# Designing a nanobody against 7,8-dihydroneopterin aldolase

The target is 7,8-dihydroneopterin aldolase from Bacteroidota, an enzyme of folate biosynthesis. The sequence used may represent one domain.

Target sequence: MLTVHLEDLVFHAHHGVYSGESAVGNSFQVSLSVSYDEENIKLNDLQNVINYEELYNIVKKRMAIPMPLLEEVAESIIRKIRHEYAKIKKVSITILKLNAPIEGIHGKVGITLTKKFD

Starting nanobody (119 residues): QVQLVESGGGLVQAGGSLRLSCTASGRTSSIKGLAWFRQAPGKEREFLATVYSKRDSIYYMDSVKGRFTISRDKGKNTVYLQMDSLKPEDTAVYYCTAMPDYDPWFDYWGQGTQVTVSS

In silico complex, binder last:
């Protein structure tokens, strides 16, 4: 099993349901892992290896367009990756809001969505 | 499949206003969100504003907030972009795009409408 990692990517984005939060935006940290079986992929051919630059572009494009819920952002990214790479076995994405404007919270808050495929 | 047609572009002097419209047709009952983008010559497409049909949530980029207003009609098949206080740097091709509920990406694009702001 081969896993491609994109770790701790930082984006400024306008996701959220809180009016002040979505207007000003926030910093979001995104981590992504995509796993697939290397037995079905010829690793000596670059076209058969999942390209982390393509995965980054998928994340970047999704993060550039605001949505109310981070769960929807995560689901849309996973579905796009699945569509582009039919041979993947597992995708996991974590999206953390770095400066949440919630009273009493001084850390990161967010979600992780993990999907497995047969 | 969703088809999108933009209209309302044209030539306007700085400080002027334009109202763009975008009409969706085809499988419109499945549209989750509609958005406006623009592309100036030699630059990448830039997100401007979006409206989602559920809850009527509206989002703007900072660069256009206060000058541009996105809205939709009662049928939810037409989205508008009211552009006020136009500047020469707003000159671009303006695109409407749609996100269907069965594929949560903006994959359906119109042909664009040209906006030219003269100084």
């Amino acid at each position: 099993m081969l896993t491609v990692h994109l770790e701790d990517l930082v984006f400024h984005a306008h996701h959220g349901v809180y009016s002040g939060e979505s207007a000003v935006g926030n910093s979001f940290q995104v981590s992504l892992s995509v796993s697939y079986d290397e037995e079905n992929i010829k690793l000596n051919d670059l076209q058969n290896v999942i390209n982390y630059e393509e995965l980054y572009n998928i994340v970047k494009k999704r993060m550039a367009i605001p949505m109310p819920l981070l769960e929807e952002v995560a689901e849309s990214i996973i579905r796009k990756i699945r569509h582009e790479y039919a041979k993947i076995k597992k995708v996991s994405i974590t999206i953390l809001k770095l400066n949440a404007p919630i009273e009493g919270i001084h850390g990161k808050v967010g979600i992780t969505l993990t999907k497995k495929f047969d | 499949q969703v088809q999108l047609v933009e209209s309302g572009g044209g030539l306007v002097q700085a400080g002027g206003s334009l109202r763009l419209s975008c009409t969706a047709s085809g499988r419109t009952s499945s549209i989750k969100g509609l958005a406006w983008f623009r592309q100036a010559p030699g630059k990448e497409r830039e997100f401007l504003a979006t409206v989602y049909s559920k809850r009527d949530s509206i989002y703007y980029m900072d660069s256009v907030k206060g000058r541009f207003t996105i809205s939709r009609d009662k049928g939810k098949n037409t989205v508008y972009l009211q552009m006020d206080s136009l500047k020469p740097e707003d000159t671009a091709v303006y695109y409407c795009t749609a996100m269907p509920d069965y594929d949560p990406w903006f994959d359906y694009w119109g042909q664009g409408t040209q906006v030219t702001v003269s100084s």

Numbering is sequential along each chain and follows no antibody scheme. Every structure and every change in binding here comes from computation, not experiment.

The target's site centres on a largely nonpolar loop, Ile65 to Pro68. On one side lie His14, Gly16 and Ser22; on the other, a helical surface bearing Lys61, Arg62, Glu72, Arg79 and Lys80. The starting binder covers the loop with CDR2 and framework residues and lays CDR3 against the helices. Each step edits the incumbent, the best design so far.

## Step 1

Serine 57 to lysine in CDR2, with proline 104 to tyrosine in CDR3, likely gives a better binder than the starting design. Ser57 only grazes target Pro68, whereas the longer Lys57 packs against target Val17 and hydrogen-bonds to its backbone.

Pro104 rests on target Ser76 and Arg79. Tyr104 lies against Glu72, Glu75 and Ser76 and, unlike proline, has a backbone NH; its backbone now hydrogen-bonds to target Arg62. These gains plausibly outweigh a lost salt bridge between binder Asp107 and target Lys80. Both edits are carried forward.

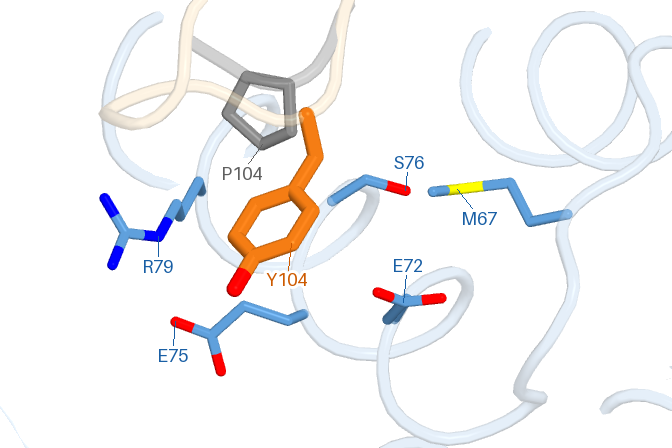
Proline 104 to tyrosine near target Glu72, Glu75, Ser76 and Arg79, with the old side chain gray, the new one orange and target residues blue. Throughout, dashed lines are the polar contacts of just the one model drawn; the text counts only contacts that most of the models share.

## Step 2

When tyrosine 104 to aspartate and tryptophan 105 to glutamine enter CDR3, predicted binding declines sharply. No reliable pose emerges. In the incumbent, Trp105 packs against target Ile58, Lys61, Arg62, Ser76 and Lys80 and hydrogen-bonds to the Ser76 backbone. Glutamine probably cannot cover that surface, and aspartate would bring negative charge near target Glu72 and Glu75.

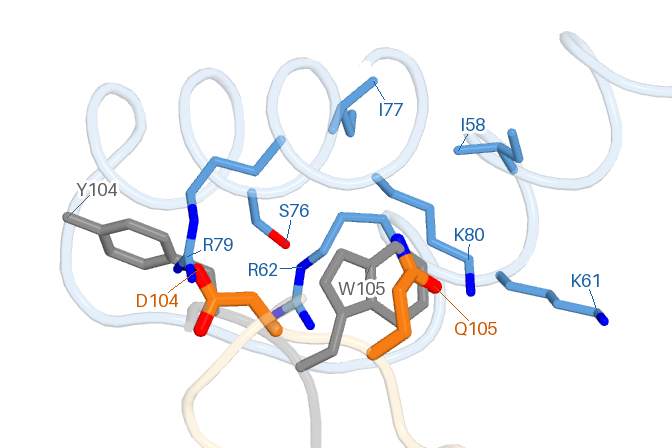
Tryptophan 105 to glutamine and tyrosine 104 to aspartate, with target Ile58, Lys61, Arg62, Ser76 and Lys80.

## Step 3

Carrying tyrosine 59 to phenylalanine in CDR2 and tyrosine 102 to leucine in CDR3, the binder is predicted to be impaired. Phe59 packs along target Pro66 to Pro68 but, lacking the hydroxyl, loses the hydrogen bond to the Gly16 backbone, along with the Ser22 contact. Leu102 gives up a backbone hydrogen bond to target Arg79, and binder Tyr104 and Trp105 lose some packing. Either edit could be responsible.

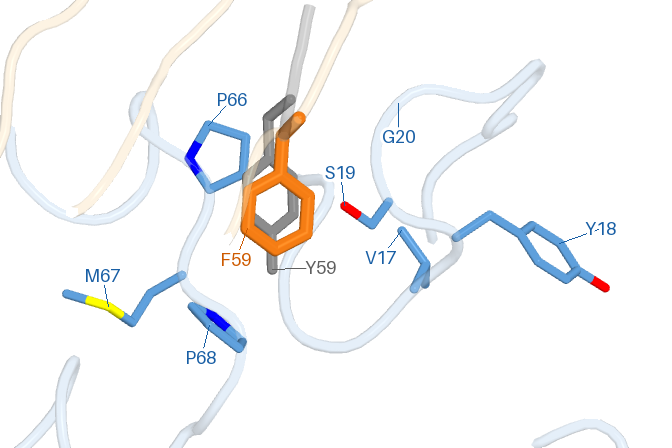
Tyrosine 59 to phenylalanine, with target Val17, Pro66, Met67 and Pro68.

## Step 4

Here is how the variant with tyrosine 52 to glutamine and lysine 54 to phenylalanine fares: it is expected to bind far worse. With these CDR2 edits, the binder cannot be placed with confidence. Lys54 has no stable contact to lose, while Tyr52 hydrogen-bonds to the target Pro66 backbone and packs on Met67 and Pro68. Losing that ring is the likelier cause.

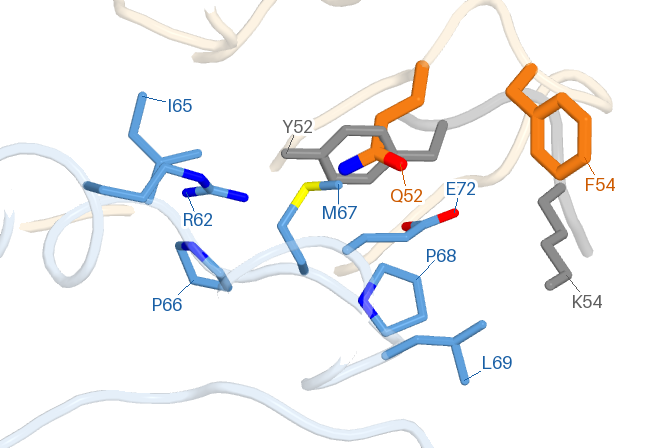
Tyrosine 52 to glutamine and lysine 54 to phenylalanine, with target Pro66, Met67, Pro68 and Leu69.

## Step 5

Lysine 54 to valine in CDR2, with methionine 99 to isoleucine in CDR3, likely makes a poorer binder than the incumbent. Position 54 stays clear of the target. Met99 packs on target Met67, but Ile99 meets Ile65 instead, and the pose shifts. New contacts form elsewhere, while binder Lys57 loses target Val17 and binder Phe47 loses Ile65. Flexible, unbranched methionine may fit this spot better.

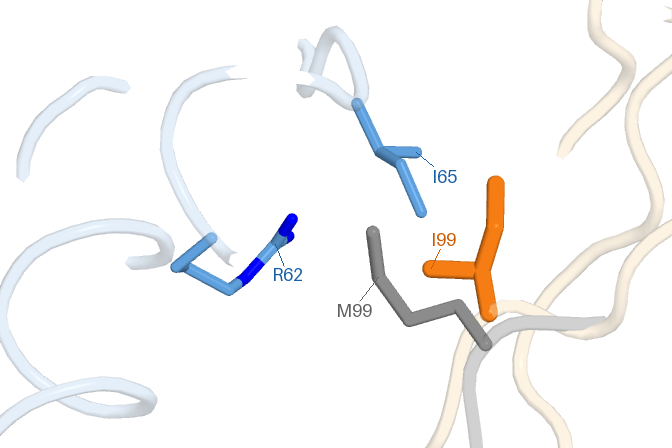
Methionine 99 to isoleucine near target Arg62 and Ile65, with the old binder laid onto the new pose.

## Step 6

When tyrosine 102 to serine and aspartate 103 to asparagine are introduced into CDR3, predicted binding improves. Ser102 keeps the backbone hydrogen bond to target Arg79, so that bond needs no ring. Asn103 brushes Arg79, where Asp103 makes no lasting contact, and binder Trp105 loses its packing on target Ile58. The contacts do not explain the gain. This variant becomes the incumbent.

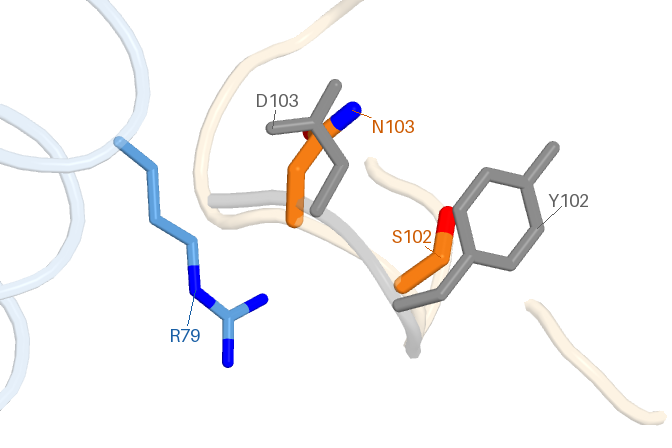
Tyrosine 102 to serine and aspartate 103 to asparagine beside target Arg79.

## Step 7

With tyrosine 52 to phenylalanine and tyrosine 104 to histidine, the binder is severely impaired in modelled binding. Its pose is too uncertain to read. Phenylalanine lacks the hydroxyl that can bond to the target Pro66 backbone, and histidine offers a smaller ring to target Glu72, Glu75 and Ser76. The two effects cannot be separated.

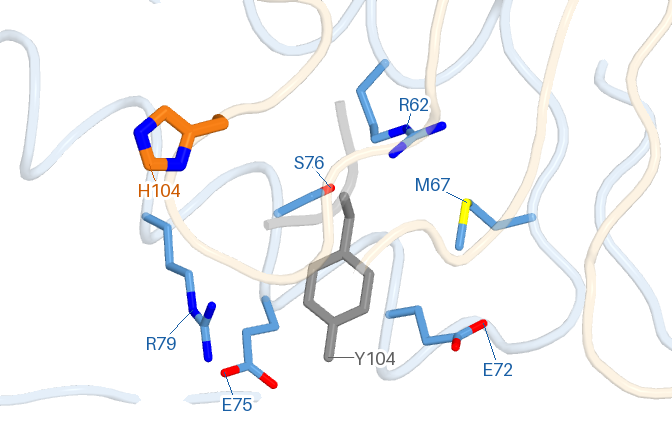
Tyrosine 104 to histidine near target Arg62, Glu72, Glu75 and Ser76, with the variant laid onto the earlier pose.

## Step 8

Consider the variant with tyrosine 52 to tryptophan and tyrosine 104 to glutamate: it is predicted to bind much worse. Again no dependable pose is found. Tryptophan is aromatic, but its shape and hydrogen-bond donor may not match the target Pro66 backbone as tyrosine's do. Glu104, like aspartate earlier, would face the target's own glutamates.

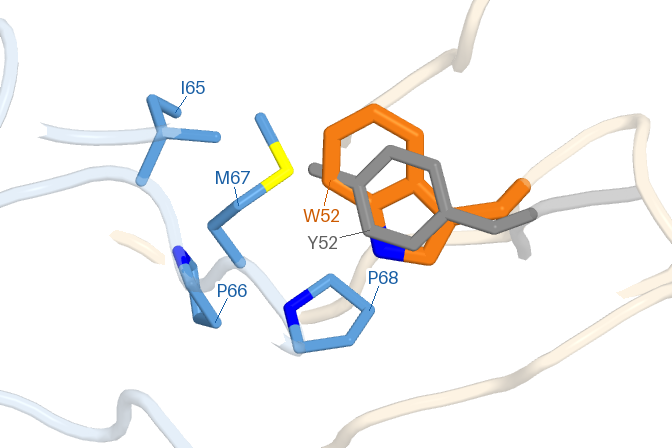
Tyrosine 52 to tryptophan, with target Ile65, Pro66, Met67 and Pro68.

## Step 9

Tyrosine 59 to methionine, with asparagine 103 to tyrosine, likely yields a far poorer binder than the incumbent. Met59 packs along target Pro66 to Pro68 but abandons His14, Ser22 and the Gly16 hydrogen bond. Binder Lys57 and Lys65 also lose hydrogen bonds, to target Ser22 and the Ala23 backbone respectively. Tyr103 adds packing on target Arg79 and His83, apparently too little to compensate.

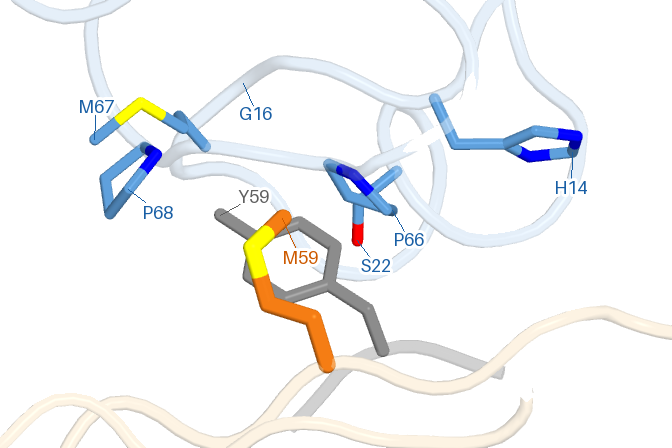
Tyrosine 59 to methionine, with target His14, Gly16, Ser22, Pro66 and Pro68.

## Step 10

When tyrosine 59 to tryptophan and serine 102 to proline are introduced, computed binding falls steeply. Of Tyr59's contacts, Trp59 retains only target Pro68, so extra bulk does not mean extra packing. The same Lys57 and Lys65 hydrogen bonds disappear, and Lys57 leaves target Val17. Pro102 packs on target Arg79 but loses the backbone hydrogen bond.

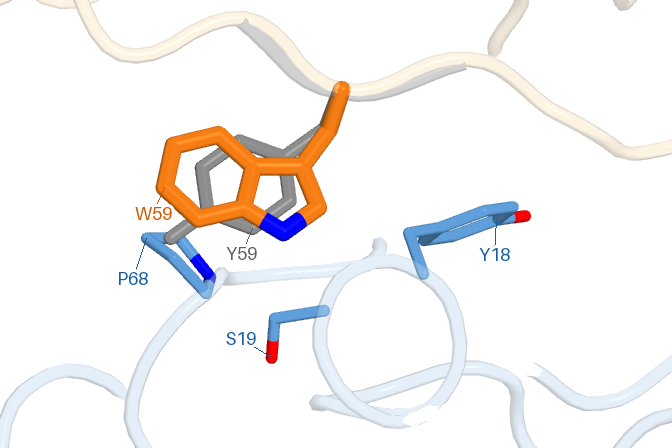
Tyrosine 59 to tryptophan near target Tyr18, Ser19 and Pro68, with the old binder laid onto the new pose.

## Step 11

Carrying tyrosine 59 to asparagine and tyrosine 104 to phenylalanine, the binder is predicted to be greatly impaired. Short, polar Asn59 holds no steady contact, and the Lys57 and Lys65 bonds to target Ser22 and Ala23 vanish again. Phe104 preserves most of tyrosine's contacts but leaves target Glu72, which forms a salt bridge with binder Lys32. The larger disruption at position 59 makes it the likelier cause.

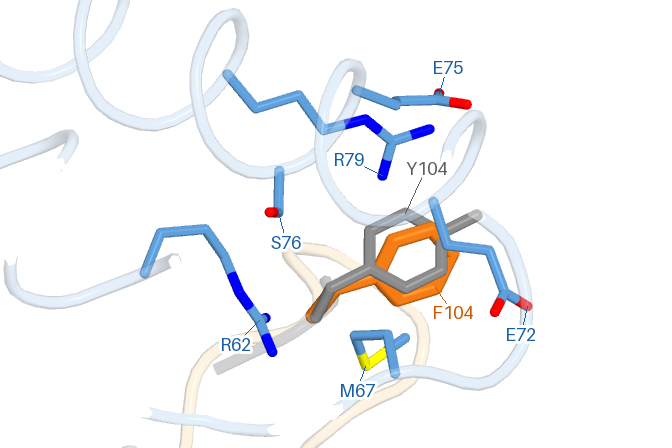
Tyrosine 104 to phenylalanine, with target Arg62, Glu72, Glu75 and Ser76.

## Step 12

Now take glycine 33 to serine in CDR1 with serine 102 to proline: this variant is expected to bind worse. Neither residue at 33 engages the target. Pro102 again trades the hydrogen bond to target Arg79 for packing, and binder Met99 loses target Met67, though some contacts form elsewhere. The decline is milder than in step 10, suggesting that Trp59 added to the cost there.

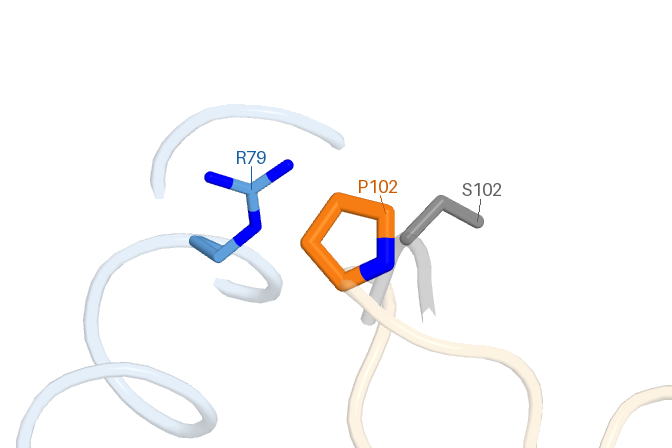
Serine 102 to proline beside target Arg79.

## Step 13

Arginine 55 to valine in CDR2, with tyrosine 104 to glutamine, is likely a much poorer binder than the incumbent. Val55 skims target Pro68, where Arg55 has no stable contact. Gln104 keeps the backbone bond to target Arg62 and exchanges Glu75 for Met67, while binder Lys32 pairs with target Glu72. A broad ring may fill this space better, but the contacts hardly explain so large a drop.

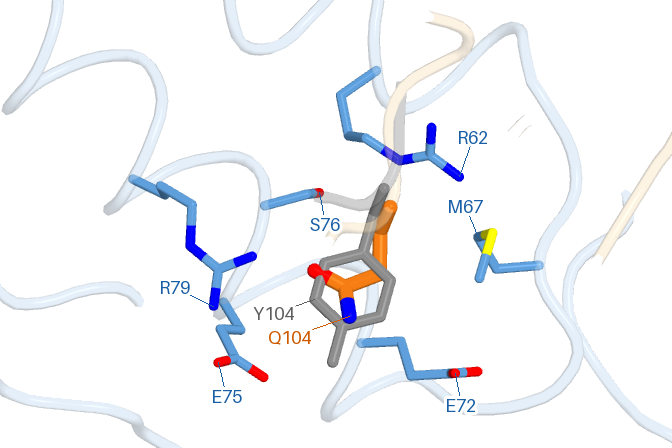
Tyrosine 104 to glutamine, with target Arg62, Met67, Glu72, Glu75 and Ser76.

## Step 14

When lysine 32 to tyrosine in CDR1 and serine 102 to threonine are introduced, modelled binding improves. Lys32 forms a salt bridge with target Glu72 in the starting design but has no steady contact in the incumbent. Tyr32 both hydrogen-bonds to Glu72 and packs against it, perhaps because a rigid ring holds its donor in place.

Thr102 keeps the backbone bond to target Arg79. Binder Tyr52, Lys54 and Lys57 gain packing on target Pro66, Leu69 and Pro68 respectively, while Tyr104 loses Ser76. Both edits pass into the new incumbent.

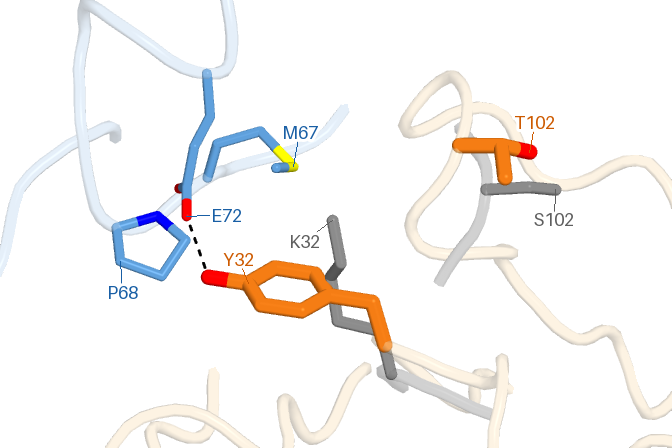
Lysine 32 to tyrosine and serine 102 to threonine, with target Met67, Pro68 and Glu72.

## Step 15

With tyrosine 52 to glycine and lysine 57 to leucine, the binder is heavily impaired in predicted binding. The model settles on no convincing pose. Glycine removes the side chain covering target Pro66 to Pro68, and leucine has no amino group to offer the Val17 backbone. CDR2 probably loses its hold on both target loops.

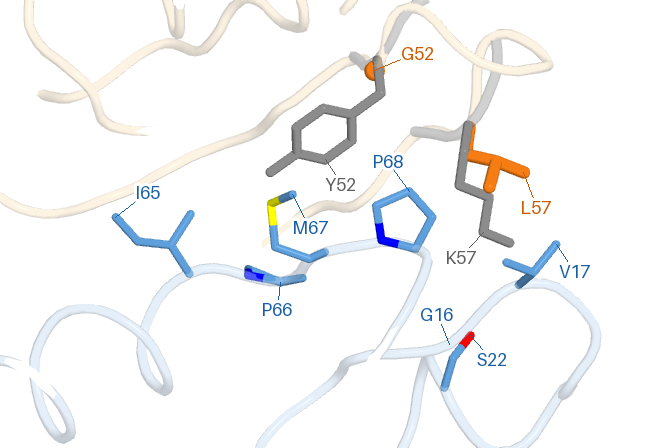
Lysine 57 to leucine and tyrosine 52 to glycine near target Val17, Pro66 and Pro68, with the variant laid onto the earlier pose.

## Step 16

As for the variant with lysine 57 to arginine and asparagine 103 to glycine, it is predicted to bind worse. Arg57 reproduces lysine's contacts with target Val17 and Pro68, and position 103 still only brushes Ser76 and Arg79. The losses lie elsewhere: binder Lys54 leaves target Leu69, Tyr59 loses a hydrogen bond to the Met67 backbone, and Thr102 loses its bond to Arg79. Glycine may loosen CDR3, though this is not tested separately.

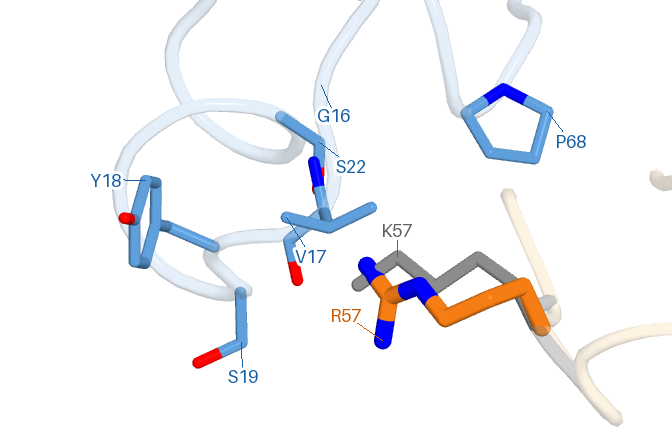
Lysine 57 to arginine, with target Gly16, Val17, Ser22 and Pro68.

## Step 17

Tyrosine 32 to tryptophan, with tyrosine 104 to histidine, likely makes a far poorer binder than the incumbent. No trustworthy pose results. Both tyrosines contact target Glu72, so the pair may dismantle that part of the interface. His104 also accompanies the large decline in step 7, which casts suspicion on it without clearing Trp32.

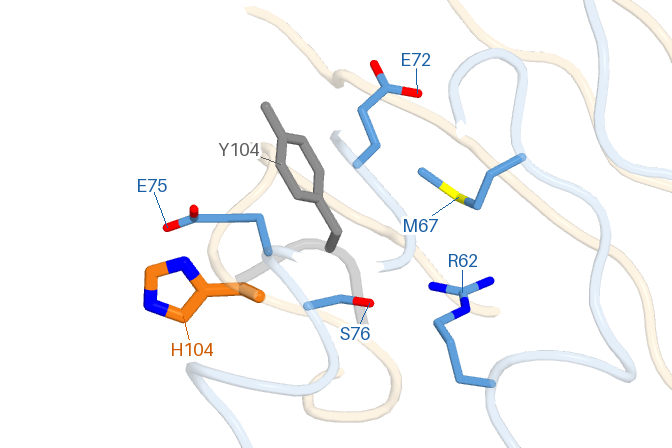
Tyrosine 104 to histidine near target Arg62, Met67, Glu72 and Glu75, with the variant laid onto the earlier pose.

## Step 18

When tyrosine 52 to arginine and methionine 99 to phenylalanine are introduced, predicted binding drops sharply. The binder's placement is again unresolved. Both original residues pack on target Met67. Arginine would put a charge against this nonpolar loop, and rigid phenylalanine may not fit where methionine does.

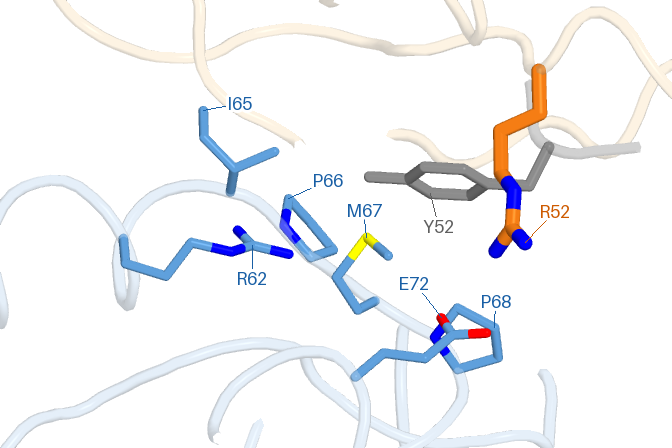
Tyrosine 52 to arginine, with target Ile65, Pro66, Met67 and Pro68.

## The resulting design

The best design comes from step 14 and differs from the start by Tyr32, Lys57, Thr102, Asn103 and Tyr104. It is predicted to bind far better than the start, with moderate confidence in the interface.

Final sequence: QVQLVESGGGLVQAGGSLRLSCTASGRTSSIYGLAWFRQAPGKEREFLATVYSKRDKIYYMDSVKGRFTISRDKGKNTVYLQMDSLKPEDTAVYYCTAMPDTNYWFDYWGQGTQVTVSS

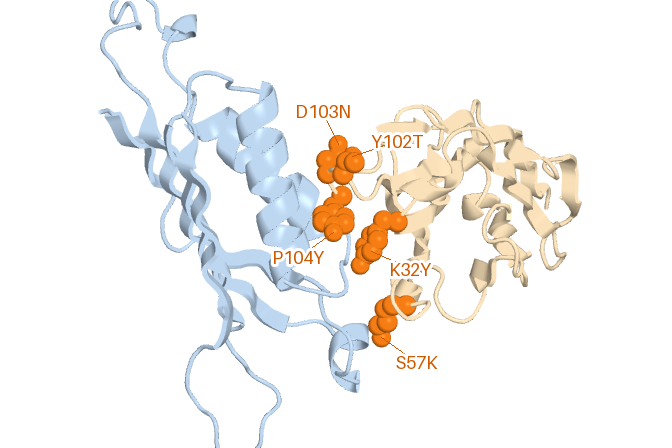
The final complex, with the target pale blue, the binder pale orange and side chains that differ from the start as orange spheres.

## What this target asks of a binder

Edits always come in pairs here, so preferences at single positions are inferences. The predictions favor tyrosines that combine packing with hydrogen bonding: binder Tyr52 on the target Pro66 to Pro68 loop, Tyr59 between that loop and Gly16, and Tyr32 at Glu72. In CDR3 they favor Tyr104 against target Met67, Glu72 and Glu75, and Trp105 across the helical surface from Ile58 to Lys80.

Around these, the favored design has Lys57 reaching the target Val17 backbone, flexible Met99 on Met67, and a small serine or threonine at 102 whose backbone bonds to Arg79. Binder Phe37, Phe47 and Phe106 surround target Ile65, although none is varied.

The predictions argue against replacing Tyr52, Tyr59 or Tyr104, even with another aromatic residue. They also disfavor acidic side chains at 104, a smaller polar residue at 105, proline at 102, and branched or rigid substitutes for Met99.